# Side-chain changes in a minibinder against a DUF1257 protein

The target was a DUF1257 domain-containing protein from Cyanobacteriota.

Target sequence: MSHFSTLRSKITDAELLKASLRDLGFTVETNTEVRGMGCQRVHADIVAVLDGSYDIGWVHNEDGTYSIVADLWGVARKHNLAELMTSVNQKYAVQQTLSAVAKRPGLQNANIQVKVRG

Starting binder sequence: GEIEFSIREAKALARELERAFKRGDKKEFRRLLRKLRIKLESILSRVGGDSEYVSELLKIIQYVANKAAEFEEEEEEQQ

A model of the two together, with the target as the first chain:
Amino acid sequence: MSHFSTLRSKITDAELLKASLRDLGFTVETNTEVRGMGCQRVHADIVAVLDGSYDIGWVHNEDGTYSIVADLWGVARKHNLAELMTSVNQKYAVQQTLSAVAKRPGLQNANIQVKVRG
Amino acid sequence: GEIEFSIREAKALARELERAFKRGDKKEFRRLLRKLRIKLESILSRVGGDSEYVSELLKIIQYVANKAAEFEEEEEEQQ
């Protein structure tokens, strides 16, 4: 049995996801392998490189969403899983808001006030 | 609901895991850990990424992972 877990997600926008991960301070790689326990590797479209020997990946599904793939048990050794996932989701929501505001005529050069749900 | 019941089952198994750890029952600990990983993976496959249960599930996984690390450390000390 693989040590990689798969978690469904409603994330659909690759560019917003990458921006969110970079905002959190992660190195982001594309079309590469996610590190798991030992020599276990799985391919993902977007990879957040974590401290330690484990990564988190996002795999594009046919329905347009991304699934999260990671050795959650390995990631948990040096990171708080719940905090990490909450942070990604919160940043993604902020990026969606910023993207929507930036597309409105007359607001592209304005100061943007962003409210984070909490 | 069905997901809530499965989460309660996982929590009960985690308590059994803790008891096996405290009494030094290495065989039962390994059995329960394997069972818990399978159970938690099953629940994860059924919830959506924005589900209210995801945070709770990740906290349970965190607890079990921490306990497994404690078990591994204790095994190394006994060698």

All structures and outcomes here were computed predictions, not laboratory measurements.

## L44K/V64F

This variant was predicted to impair binding severely relative to the starting design. Binder Leu44 in helix 2 had rested on target Leu7, and Val64 in helix 3 on target Trp73. Afterward, the binder could not be placed reliably. A charge beside leucine or a bulky ring beside tryptophan could each have been responsible.

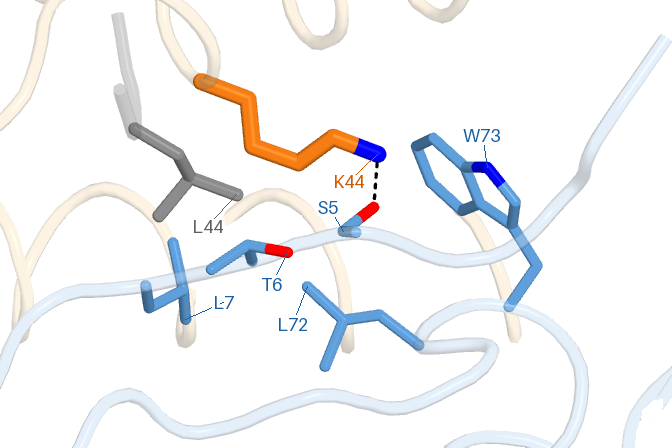
L44K near target Leu7 and Trp73, with the old side chain gray, the new one orange and target residues blue. The close-ups each come from a single predicted structure, whose polar contacts are dashed; some don't hold up in repeat predictions, and the text doesn't count them.

## L40Y/G49K

Predicted binding was strongly impaired. In binder helix 2, Tyr40 kept leucine's contact with target Trp73 and added a hydrogen bond. In the binder's loop, Lys49 formed a salt bridge with target Asp63 but lacked glycine's backbone hydrogen bond to target Arg8. Binder Val54 also left target Leu7, and these losses may have outweighed the gains.

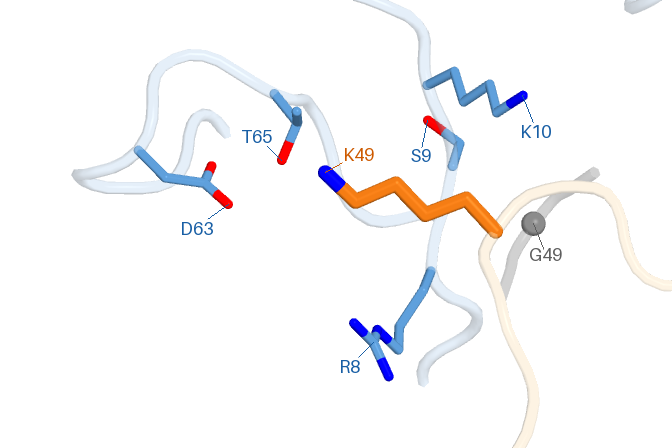
G49K with target Arg8, Ser9, Lys10 and Asp63.

## V47W/G49W

The two tryptophans were predicted to impair binding greatly. Binder Val47 in helix 2 had grazed target Leu7 and Arg8, whereas Trp47 found no lasting partner. Binder Trp49 lay against target Ser9 and Asn89, but the backbone bond to Arg8 disappeared, as did binder Val54's contact with target Leu7. The rings may have been too large here.

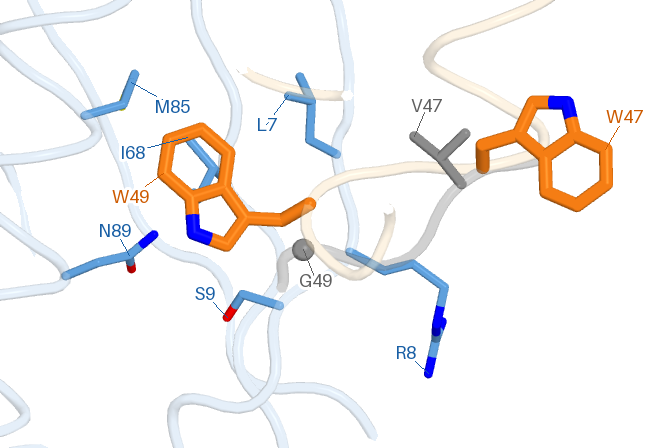
V47W/G49W with target Leu7, Arg8, Ser9 and Asn89.

## G49S/Q62S

A large impairment of binding was predicted. Binder Ser49 preserved the backbone bond to target Arg8, although binder Val54 again lost target Leu7. In helix 3, Gln62 had hydrogen-bonded to the backbone of target Ala76 and Leu81; Ser62 bonded to Leu81 and Ala82 instead. Serine was perhaps too short to reach Ala76, but neither change was tested alone.

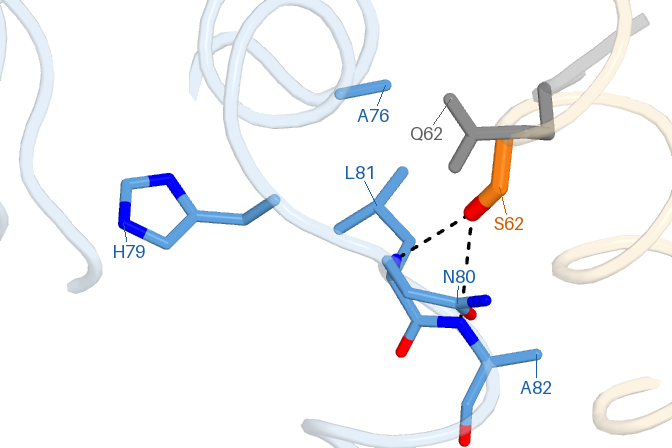
Q62S with target Ala76, Leu81 and Ala82.

## E41N/L58V

Together, these changes were predicted to impair binding sharply. Binder Glu41 in helix 2 had hydrogen-bonded to target Ser5 and Trp73, and Asn41 kept only the latter. In helix 3, Val58 retained leucine's partners, target Leu81, Ala82 and Met85, while binder Ile61 lost Leu81. Removing the negative charge or filling the hydrophobic patch less fully could have been costly.

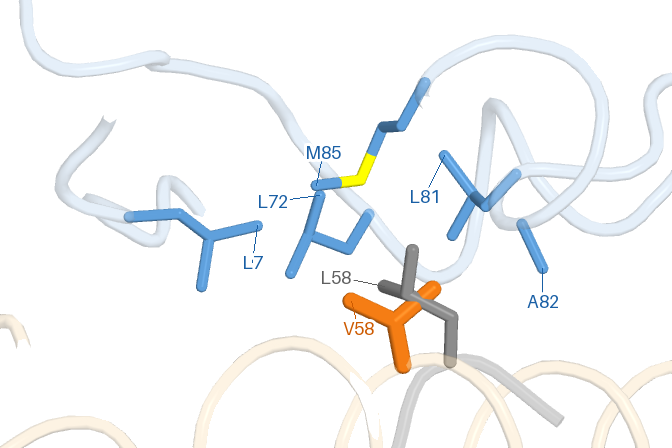
L58V with target Leu81, Ala82 and Met85.

## K11R

Predicted binding was essentially unchanged. Neither lysine nor arginine at this position in binder helix 1 engaged the target consistently, and the positive charge was conserved. The starting sequence remained the best design so far.

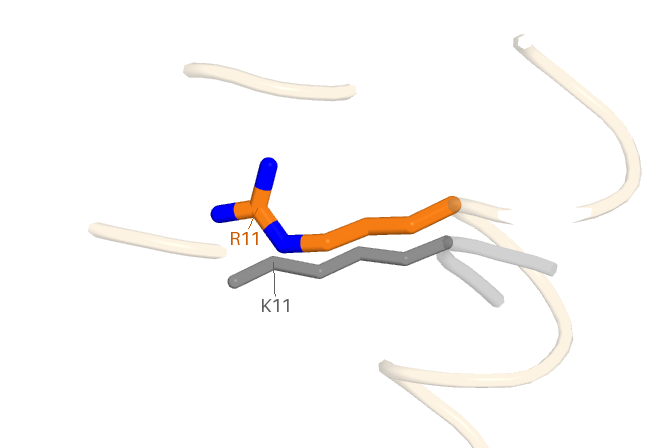
K11R, with no target residue near enough to be drawn.

## L40R/A65Q

This pair was predicted to impair binding heavily. Binder Arg40 exchanged leucine's packing against target Trp73 for a hydrogen bond to target Ser5. In helix 3, Gln65 reached target Trp73, Ala76 and Arg77, where alanine had made only glancing contact. However, binder Arg37 and Ile61 both lost Trp73, suggesting that the packing around its ring had been disrupted.

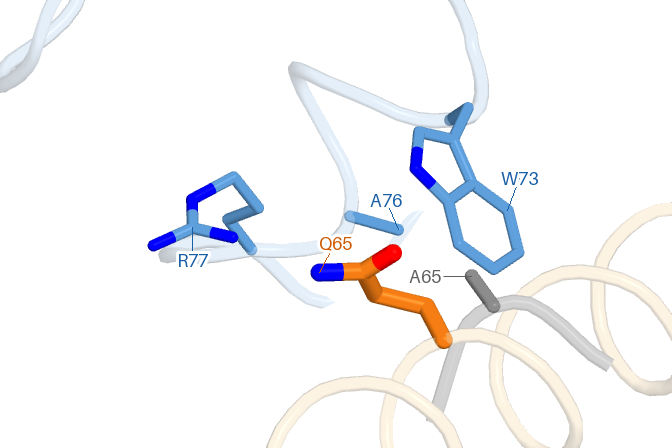
A65Q with target Trp73, Ala76 and Arg77.

## S51F

The change had no appreciable effect on predicted binding and was not kept. Binder Ser51 in helix 3 had lacked a stable partner, whereas Phe51 lay against target Met85, Thr86, Asn89 and Gly118. The contacts did not explain why covering more surface brought no benefit.

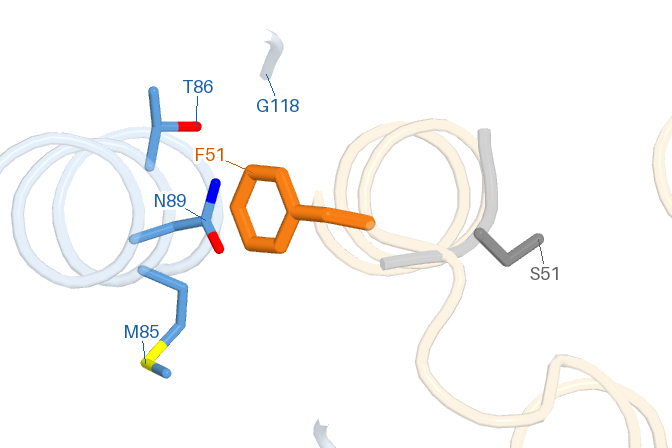
S51F with target Met85, Thr86, Asn89 and Gly118.

## I38T

Binding was predicted to stay about the same. Neither Ile38 nor Thr38 in binder helix 2 held a contact with the target. Binder Glu41 lost its hydrogen bond to target Ser5, which suggested that this bond was dispensable.

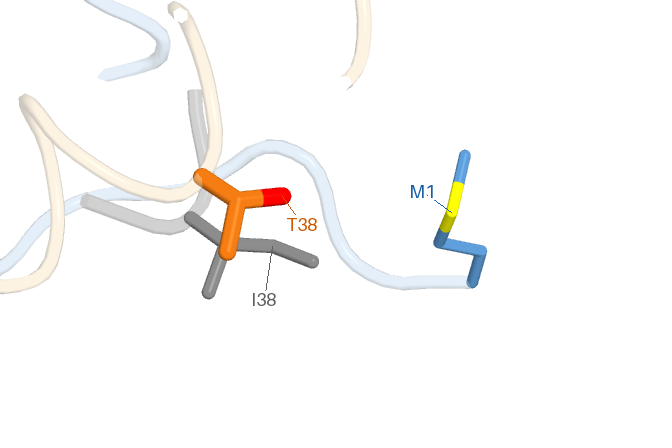
I38T with target Met1.

## R37T/E72Y

Compared with the starting design, predicted binding was greatly impaired. Thr37 in binder helix 2 still touched target Trp73, as arginine had. In helix 3, Glu72 had formed a salt bridge with target Arg77, and neutral Tyr72 made no lasting contact. Losing the charge pair was a plausible cause, though the shorter residue 37 could also have contributed.

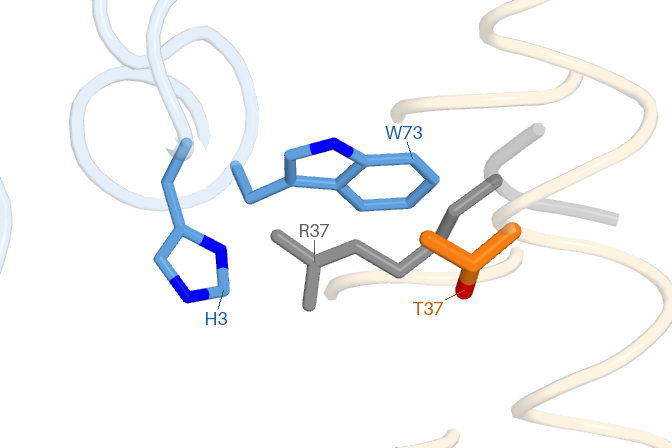
R37T with target His3 and Trp73.

## S55I/Q62N

This variant was predicted to improve binding and became the best design so far. In binder helix 3, Ser55 had only brushed target Ala82, whereas Ile55 settled against it. Binder Asn62 kept glutamine's hydrogen bonds to the backbone of target Ala76 and Leu81 and added one to that of His79. The shorter amide may have suited this stretch of backbone, and isoleucine the nonpolar surface, but their contributions could not be separated.

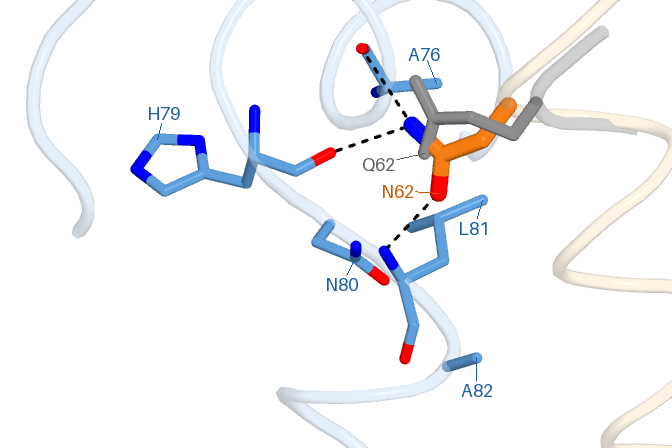
Q62N with target Ala76, His79 and Leu81.

## V54Q

Added to S55I/Q62N, this change was predicted to improve binding further and was carried forward. Binder Val54 in helix 3 had by then only skimmed target Leu7. Gln54 packed against it and hydrogen-bonded to the backbone of target Arg8. Its length and amide tip probably let it use both the side chain and the backbone of this strand. The gain came even though binder Asp50 lost its salt bridge to target Lys10, and binder Ile61 its contact with target Leu81.

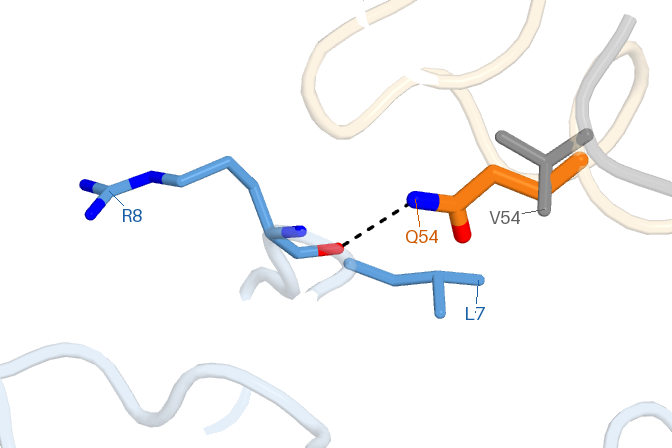
V54Q with target Leu7 and Arg8.

## A65M

Against the best design so far, now S55I/Q62N/V54Q, methionine was predicted to impair binding. Binder Ala65 had sat against target Ala76, and Met65 extended to Trp73 and Arg77 as well. Meanwhile, binder Val64 lost target Trp73 and binder Gln54 lost target Leu7. The larger side chain may have pushed other residues out of position.

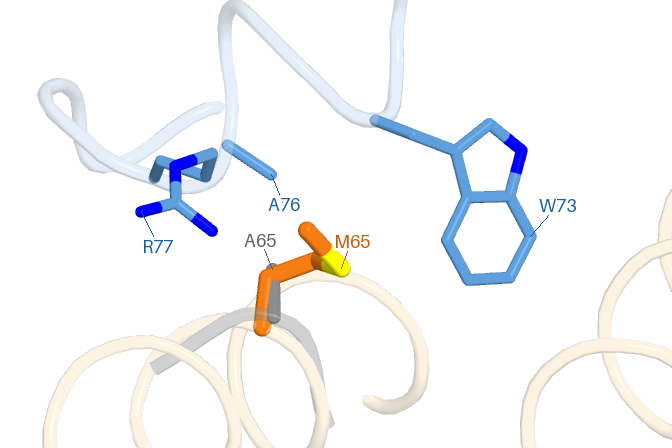
A65M with target Trp73, Ala76 and Arg77.

## S51F on S55I/Q62N/V54Q

Predicted binding again held level. Binder Phe51 rested on target Asn89, which serine had scarcely reached. Binder Ile61 and Asn62 gained packing with target Leu81, but binder Ile55 lost target Met85 and binder Ala65 lost target Ala76. The gains and losses may have cancelled, and Ser51 stayed.

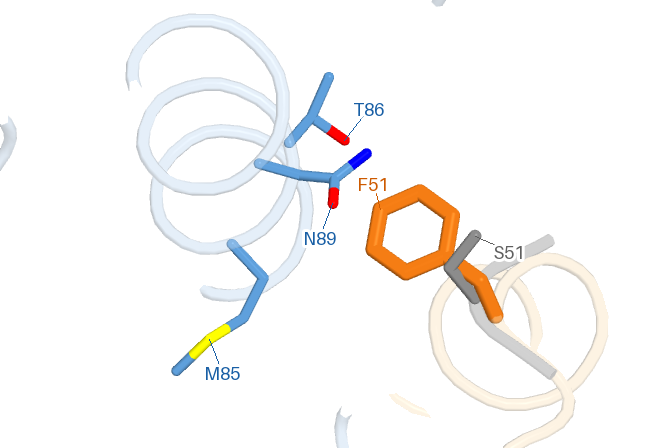
S51F with target Met85, Thr86 and Asn89.

## G49I/A69M

These changes left predicted binding about where it was and were not adopted. Binder Ile49 lay along target Arg8, Ser9 and Lys10, and Met69 in helix 3 met target Arg77; the original residues had made only marginal contact. Gly49 no longer had its backbone bond in this design, and binder Gln54 now held the strand, which might explain why replacing the glycine was tolerated here.

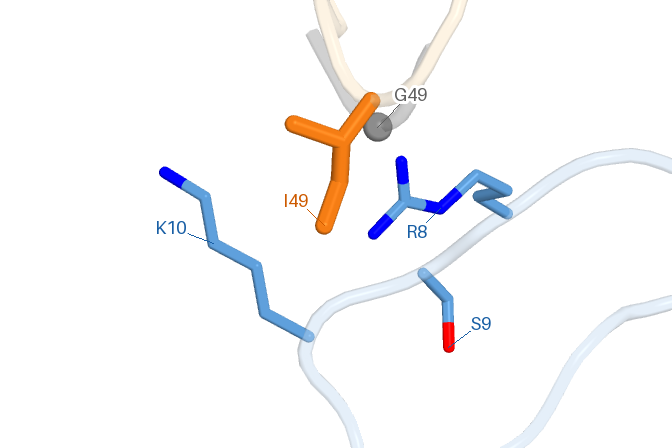
G49I with target Arg8, Ser9 and Lys10.

## K59I/I61E

The prediction was for severely impaired binding. In binder helix 3, Lys59 had contacted target Ala82 and Ile61 target Trp73, and neither replacement kept a partner. The binder shifted, its Leu40 left Trp73, and its Glu41 lost its hydrogen bonds. A carboxylate in place of hydrophobic packing was the likelier cause, although it was not tested alone.

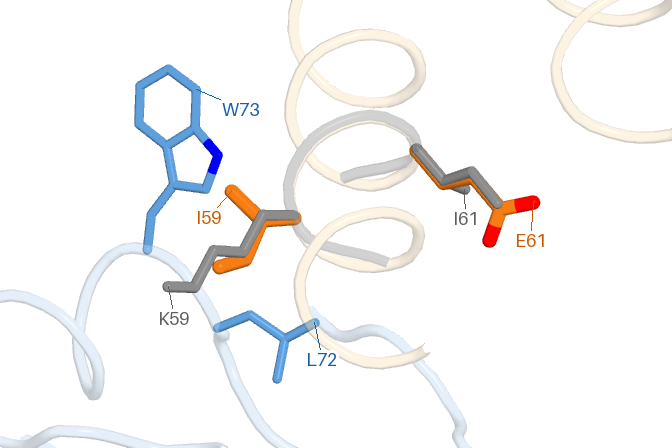
K59I/I61E with target Leu72 and Trp73, the old binder laid onto the new pose.

## E41D/Y63F

No clear difference in binding was predicted. Binder Asp41 kept glutamate's charge and its hydrogen bond to target Trp73, but not the bond to Ser5. Binder Gln54 lost target Leu7, while binder Ala65 gained Trp73. Position 63 in helix 3 made no consistent target contact with either ring.

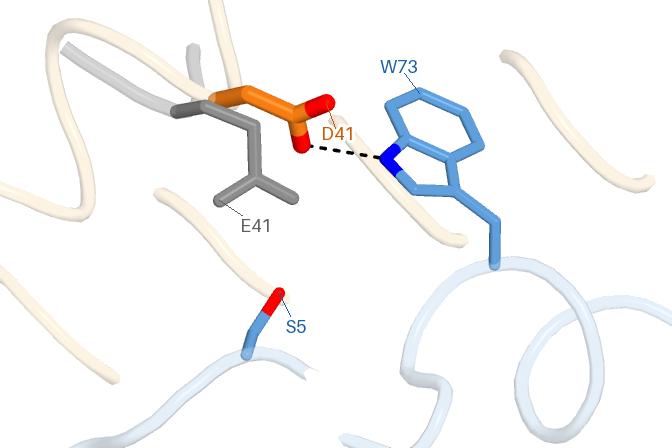
E41D with target Ser5 and Trp73.

## E41D/S45E

This variant, too, was predicted to leave binding much the same, and the best design so far stood. Binder Asp41 again bonded to target Trp73 alone, and neither Ser45 nor Glu45 in helix 2 engaged the target steadily. This reinforced the inference that the bond to target Ser5 mattered little.

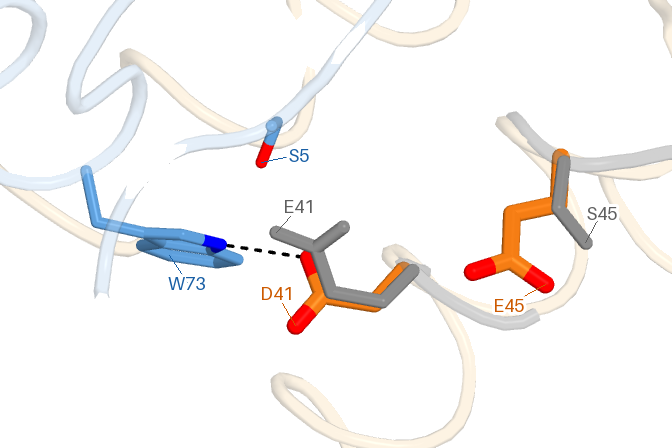
E41D/S45E with target Ser5 and Trp73.

## E41K/N62L

The combination was predicted to impair binding greatly. Binder Lys41 reversed the charge and bonded to the backbone of target Ser2 and Phe4, leaving Ser5 and Trp73. Binder Leu62 still touched target Asn80 but had no amide to bond with the backbone of Ala76, His79 and Leu81. Either set of lost hydrogen bonds could have accounted for the outcome.

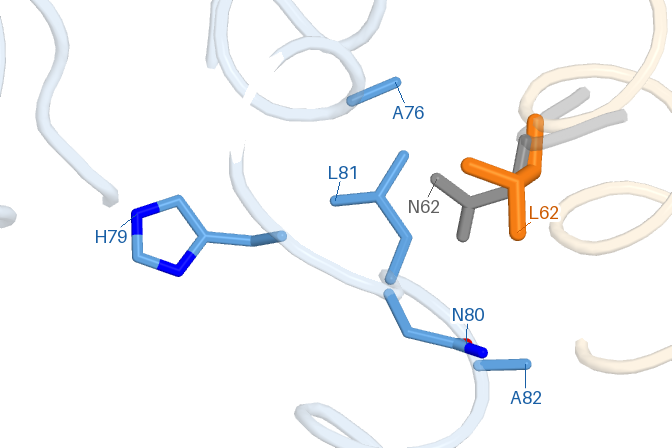
N62L with target Ala76, His79, Asn80 and Leu81.

## V54Q/S55I/Q62N

The best design overall carried these three changes, all in helix 3. It was predicted to bind far better than the starting design, and its interface was modelled with confidence.

Final binder sequence: GEIEFSIREAKALARELERAFKRGDKKEFRRLLRKLRIKLESILSRVGGDSEYQIELLKIINYVANKAAEFEEEEEEQQ

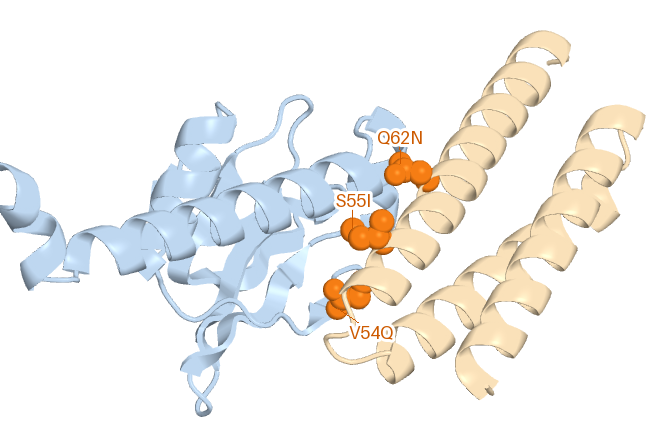
The final complex, with the target pale blue, the binder pale orange and the V54Q/S55I/Q62N side chains as orange spheres.

## What the predictions favored

The predictions favored a binder whose helices 2 and 3 surrounded target Trp73 with Leu40, Ile61, Val64 and Arg37, while an acidic residue at 41 accepted the ring's hydrogen bond. Glutamate and aspartate served about equally. Nonpolar binder residues covered the other hydrophobic surfaces: Leu44 met target Leu7, Ile55 and Leu58 met target Ala82 and Met85, and Leu58 also reached target Leu72 and Leu81. Binder Lys59 leaned on target Ala82, and binder Glu72 paired with target Arg77.

Amides that reached the target's backbone featured in both improvements: binder Gln54 at target Arg8, and binder Asn62 at target Ala76, His79 and Leu81. Only Gln54's benefit was isolated.

The predictions preferred alanine to methionine at binder position 65, and extra bulk at 49, 51 or 69 brought no gain. They disfavored variants that put charges at hydrophobic positions 40, 44 or 61, removed the acid at 41 or 72, or gave up the amide at 62, although all of those results came from paired changes.